User: The target is an SH3 domain-containing protein from Streptomyces.

Target sequence: MQLTGENTMAYYPIAPGYQVNVRRGPSSDSELVKVLPQGSSVSIRCQTRGETVSGPCGTTDVWDCIAPGQYVSDAYVKTGSSGYVAVACSG

Starting nanobody, numbered sequentially along the chain: QVQLVESGGGLVQAGDSLRLSCAASGRTFSTYDVGWFRQAPGKERERVASISARRGRIDYADSVKGRFTISRDNAKRTLYLQMNTLKPEDTAVYYCAASKGAAWAYWGQGTQVTVSS

Structure prediction before any mutation:
Amino acid sequence: MQLTGENTMAYYPIAPGYQVNVRRGPSSDSELVKVLPQGSSVSIRCQTRGETVSGPCGTTDVWDCIAPGQYVSDAYVKTGSSGYVAVACSG
Amino acid sequence: QVQLVESGGGLVQAGDSLRLSCAASGRTFSTYDVGWFRQAPGKERERVASISARRGRIDYADSVKGRFTISRDNAKRTLYLQMNTLKPEDTAVYYCAASKGAAWAYWGQGTQVTVSS
Repeated sequence: MQLTGENTMAYYPIAPGYQVNVRRGPSSDSELVKVLPQGSSVSIRCQTRGETVSGPCGTTDVWDCIAPGQYVSDAYVKTGSSGYVAVACSG
Repeated sequence: QVQLVESGGGLVQAGDSLRLSCAASGRTFSTYDVGWFRQAPGKERERVASISARRGRIDYADSVKGRFTISRDNAKRTLYLQMNTLKPEDTAVYYCAASKGAAWAYWGQGTQVTVSS
């Protein structure tokens, strides 16, 4: 659907076989906001560094902001990259 | 690999209580976040309650707050869910699950809970 200001954001699948925690911040110690079902895909608004997590997509300290106050570890998001694929979150 | 086995499900009437148990294999049970999820026919599997490993943070789905209580016994490698004031909408297969913090990768086979009115 065409909106004012085109949005061509890529969606990235969550690693198959996992339900992924969505946290209030870039740490597994942050409040659990919700759990993404298996087969979910996310759009990444920005990325930031936080807790190092080992997962099926590698070991990384990168966390993906998917909505305001909603972060997932990049170790569970199939971006095809070990680096940022979106802008850094502003502090 | 962690193996999880649920027990305690059954058929009950609205207003009844049930206690679910989950036996976990493995010496590292205390390092996992643990939780209960449920899935009703035709719905997505949803988190009911969870306990984080590091700080013991307990989180509940809004629909069960004040009625359900999650607890864990690391020495027995067992997770519990006390379900009070059961409602027909609580009818589902209940799953025990474990996570290393970022994602839930280990699941039991599930135990059926059916609440009749």

Advisor: All structures and binding outcomes here are predictions from modeled interfaces, not measurements.

User: What does R54->S do in the nanobody's CDR2?

Advisor: Predicted binding is essentially unchanged. The salt bridge from R54 to target D29 becomes a hydrogen bond from serine, and framework R45 gains contact with target Q19. That charge pair appears dispensable, and the starting sequence remains the working design.

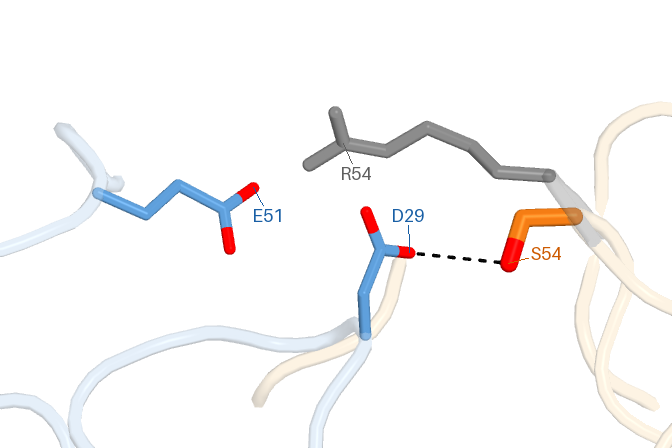
R54->S near target D29 and E51, with the old side chain gray, the new one orange and target residues blue. In every panel, a dashed line is a polar contact in that particular model; a bond that most other predictions lack is treated as absent in the text.

User: What about D33->S in CDR1?

Advisor: This swap is predicted to weaken binding. D33 forms a salt bridge with target R23, and with serine the nanobody has no reliable modeled placement. A short, neutral side chain probably cannot replace the acid's attraction to arginine. D33 stays.

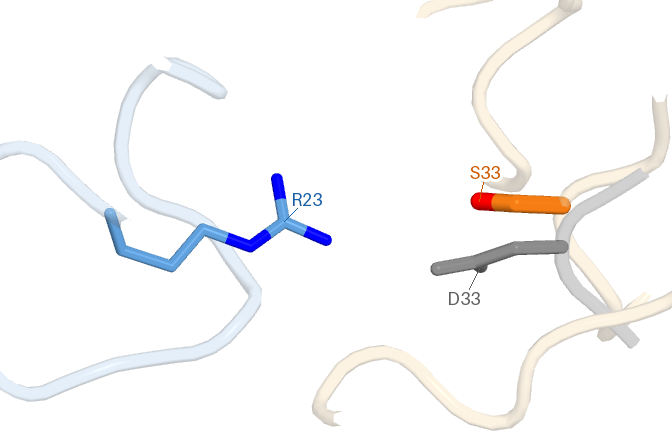
D33->S with target R23.

User: And R54->D/R55->P together in CDR2?

Advisor: The pair is predicted to be tolerated, without a gain. R54 loses its salt bridge to target D29, R55 loses a faint touch on the same residue, and neither replacement makes a lasting contact. This part of the loop seems to contribute little in this design. Neither swap is kept.

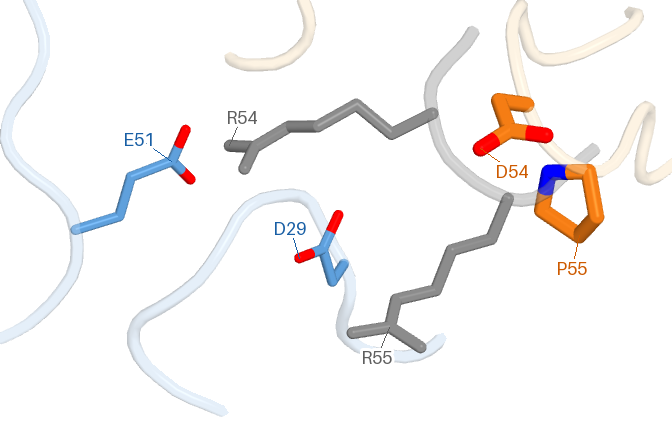
R54->D/R55->P near target D29 and E51.

User: How does G101->S fare in CDR3?

Advisor: It leaves predicted binding about the same. Glycine's backbone hydrogen-bonds to target N21, R23 and S28, whereas serine only grazes target N21 and V53. Nanobody W104 also stops packing against target Q19. The contacts don't explain why these losses cost so little. Glycine stays.

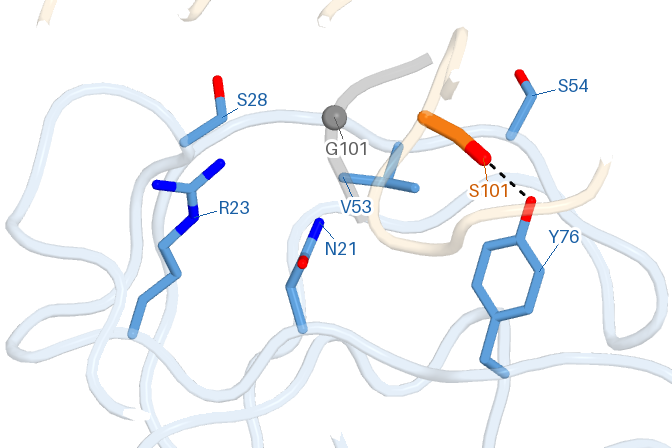
G101->S among target N21, R23, S28, V53, S54 and Y76.

User: What happens with A103->W, also in CDR3?

Advisor: It is predicted to be severely damaging. Alanine nestles against target Y18, V20 and Y76, while the tryptophan version finds no dependable binding position. The likely reason is that a large indole ring cannot fit where a methyl group sits. The swap is dropped.

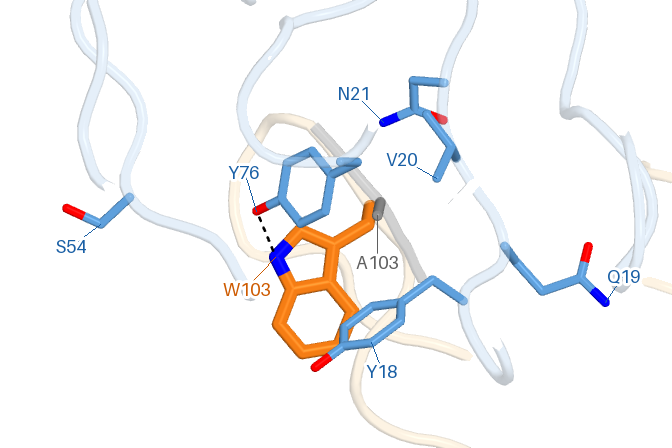
A103->W with target Y18, Q19, V20, N21 and Y76 among the surrounding residues.

User: And S99->Y/G101->E in the same loop?

Advisor: Predicted binding is greatly reduced. Beforehand, S99 brushes target N21, and G101 bonds through its backbone to target N21, R23 and S28. Afterward, the complex cannot be modeled with confidence. The larger side chains may crowd the loop, but neither can be blamed individually. Both are discarded.

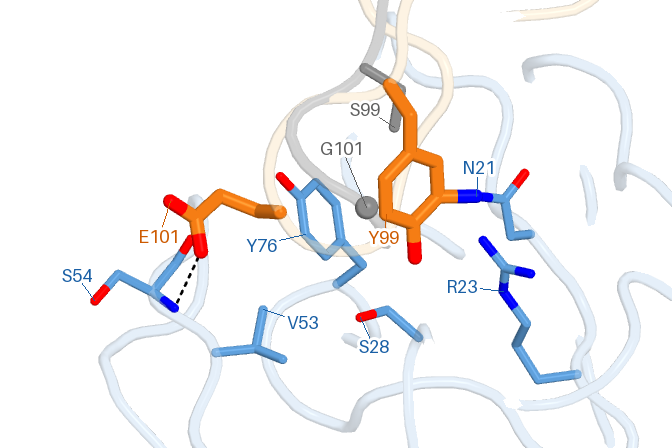
S99->Y/G101->E near target N21, R23, S28, V53, S54 and Y76.

User: What does A102->H do in CDR3?

Advisor: It is computed to be unfavorable. A102 makes a backbone-to-backbone hydrogen bond with target N21 and rests against target Y76. With histidine, the docking becomes uncertain, perhaps because its rigid ring fits this spot poorly. The working design is still the starting sequence.

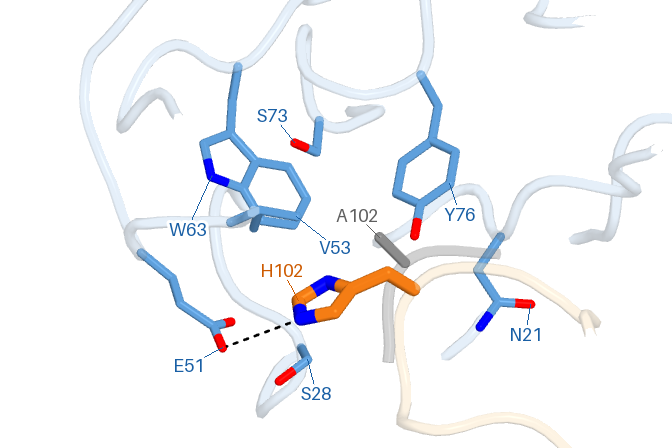
A102->H among target N21, S28, E51, V53, W63, S73 and Y76.

User: What about A102->Q?

Advisor: This is predicted to strengthen binding greatly. Glutamine keeps the backbone bond to target N21, adds hydrogen bonds to N21 and R23, and packs against N21, V53, W63, S73 and Y76. Its flexible chain and amide tip, which both donates and accepts hydrogen bonds, seem to suit this partly polar, partly aromatic pocket better than histidine's ring.

Elsewhere, framework R47 bonds to the backbone of target L32, nanobody R57 meets target S30, and nanobody D59 comes near the like-charged target E31. The R54 salt bridge to target D29 disappears, as do G101's bonds to target N21 and R23. Q102 enters the working design.

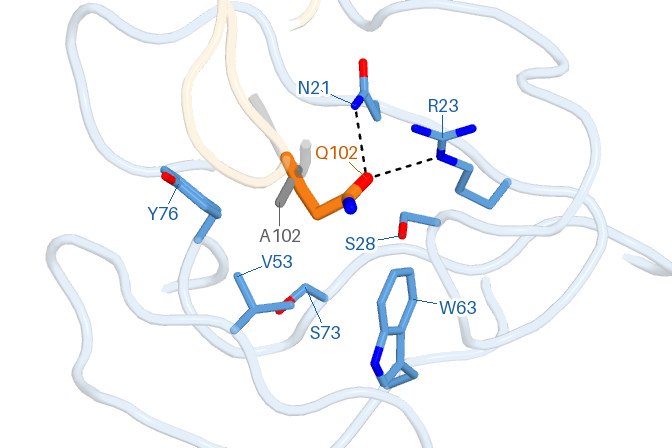
A102->Q among target N21, R23, S28, V53, W63, S73 and Y76.

User: How does S52->T in CDR2 compare with that?

Advisor: Predicted binding is about unchanged. Serine has no consistent target contact, and threonine only skims target R23 and S28. Nanobody W104 picks up packing on target Q19, while framework E44 leaves target P37. The added methyl seems to offer little, and the swap is not adopted.

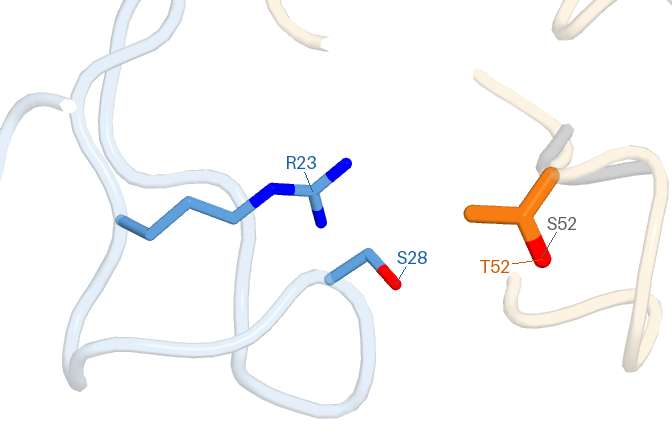
S52->T near target R23 and S28.

User: And D33->E in CDR1?

Advisor: It is predicted to be tolerated, with no clear benefit. In the working design, D33 now only just reaches target R23. The longer glutamate forms a salt bridge with it and a hydrogen bond to target N21. Either acid seems acceptable, and the extra contacts bring no evident reward. D33 remains.

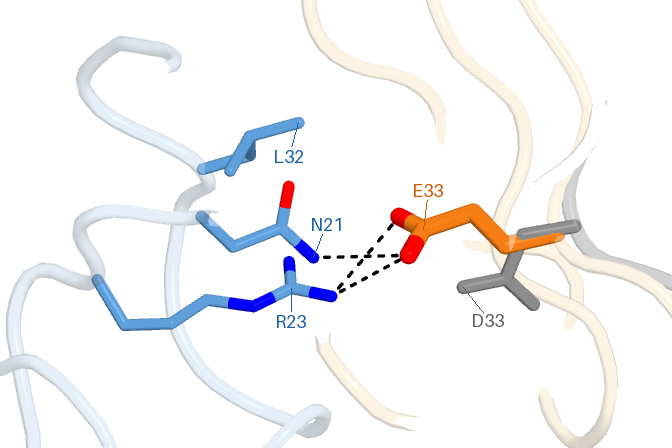
D33->E with target N21, R23 and L32.

User: What comes of R57->Y/A103->W, in CDR2 and CDR3?

Advisor: The combination is computed to be highly unfavorable. R57 lies against target S30 and E31, and A103 against target Y18 and Y76, but after the swaps no convincing complex emerges. W103 alone was very damaging in the starting sequence, so it could account for this, leaving tyrosine's effect unknown. Neither is retained.

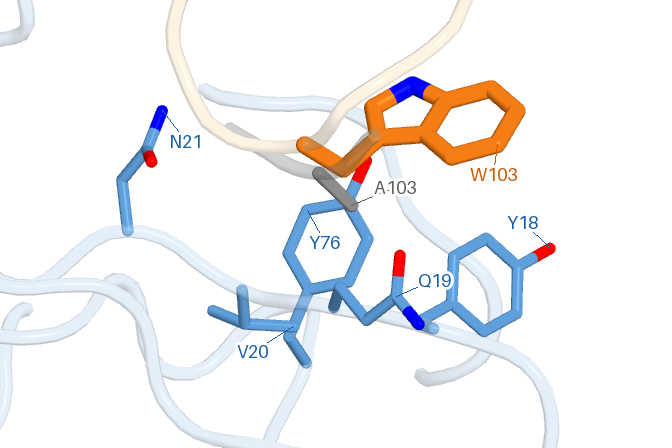
A103->W among target Y18, Q19, V20, N21 and Y76.

User: What about S52->T/A105->L, in the same two loops?

Advisor: Predicted binding is improved. Neither old residue holds a steady target contact in the working design. T52 again skims target R23 and S28, while L105 packs against target Y18. Q102 gains a backbone hydrogen bond to target Y76 and loses contact with S73. Since T52 alone made little difference, the gain probably comes from leucine's hydrophobic contact with the tyrosine. Both swaps join the working design.

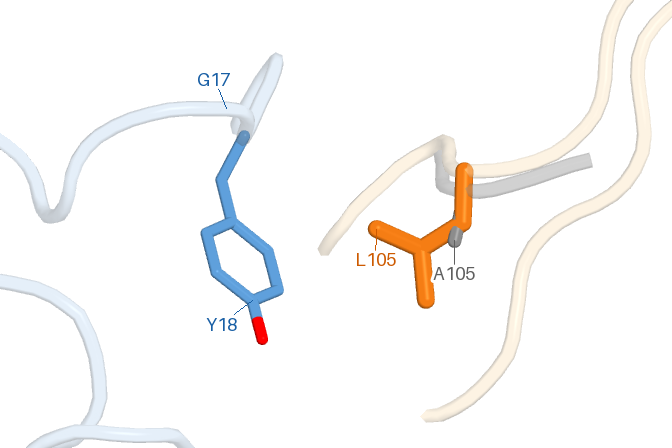
A105->L near target G17 and Y18.

User: How does A103->G fare?

Advisor: It is predicted to be advantageous. Alanine's packing on target Y18 and Y76 gives way to light touches on Y18, Q19, V20 and Y76. Meanwhile, nanobody R54 and D59 form salt bridges with target E51 and R23, respectively, and Q102 regains target S73. Removing the methyl may let the nanobody settle more snugly, consistent with tryptophan's poor showing here. G103 is carried forward.

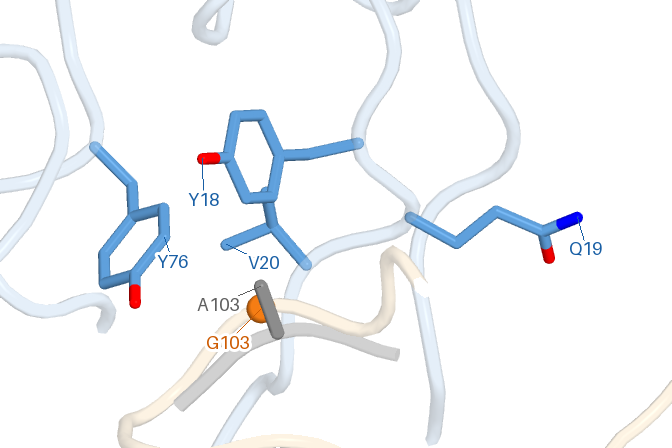
A103->G with target Y18, Q19, V20 and Y76.

User: And G103->Y/W104->R in CDR3?

Advisor: These swaps are predicted to weaken binding sharply. G103 sits lightly against the target, while W104 pairs its backbone with target Q19, packs on Q19 and V35, and hydrogen-bonds to N21. The altered nanobody has no trustworthy placement. Tyrosine may overfill a tight space, and arginine may replace the indole's packing poorly, but their effects cannot be separated. Both are rejected.

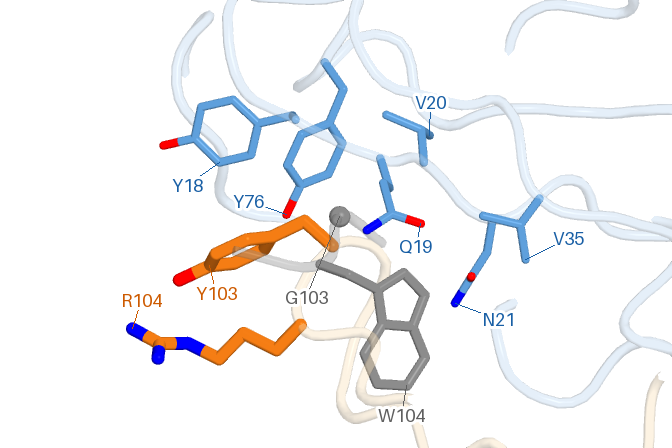
G103->Y/W104->R among target Y18, Q19, V20, N21, V35 and Y76.

User: What does R54->Q/D59->T do in CDR2?

Advisor: Predicted binding is much reduced. Q54 lacks R54's salt bridge to target E51. D59 bridges to target R23, packs on E31 and L32, and bonds to the L32 backbone, whereas threonine merely grazes L32. Nanobody R47 also loses its bond to target L32, and R57 its packing on target D29. Earlier tolerance at position 54 points toward D59, but that predates the E51 bridge, so either loss could matter. The working design is unaltered.

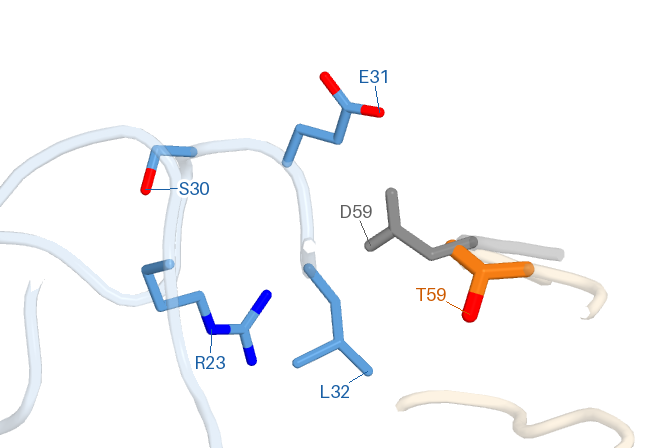
D59->T near target R23, S30, E31 and L32.

User: What about D33->Y in CDR1?

Advisor: It is predicted to be very damaging. Aspartate has only marginal contact with target R23. Tyrosine packs on and hydrogen-bonds to target S28, and nanobody L105 gains target G17. However, nanobody R57 loses its bond to the target S30 backbone, and D59 loses its packing on target E31 and its bond to L32. The ring may displace CDR2, and losing the negative charge may also hurt, as with serine. D33 stays.

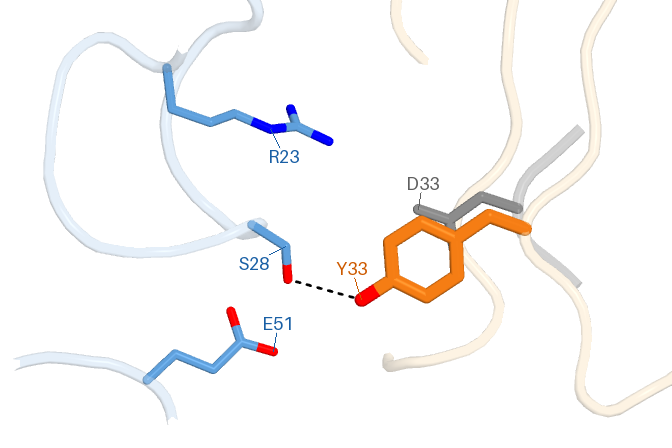
D33->Y near target R23, S28 and E51.

User: Which design is best overall?

Advisor: The one carrying S52->T/A102->Q/A103->G/A105->L. Its predicted binding is greatly improved over the start, and its interface is modeled with confidence.

Final sequence: QVQLVESGGGLVQAGDSLRLSCAASGRTFSTYDVGWFRQAPGKERERVASITARRGRIDYADSVKGRFTISRDNAKRTLYLQMNTLKPEDTAVYYCAASKGQGWLYWGQGTQVTVSS

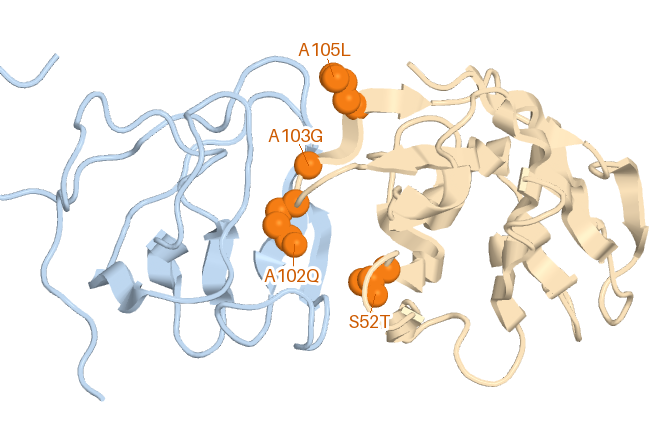
The final complex, with the target pale blue, the nanobody pale orange and side chains that differ from the start as orange spheres.

User: What does this target want from a binder?

Advisor: The predictions favor a CDR3 that pairs its backbone with target Q19 and N21. Glutamine at nanobody position 102 brings the largest gain, hydrogen-bonding to target N21 and R23 while packing among V53, W63, S73 and Y76. Position 103 does best as glycine, and leucine at 105 appears to help by covering target Y18. W104 lies against target Q19 and V35, supported by framework W107 and F37, though it is never swapped alone.

Around that core, the predictions favor an acid at nanobody position 33, near target R23, and keeping the CDR2 pair R54 and D59, which meet target E51 and R23. Serine or threonine serves at 52. The choices to avoid are bulky rings at 103, histidine at 102, serine or tyrosine at 33, and tyrosine at 99 combined with glutamate at 101.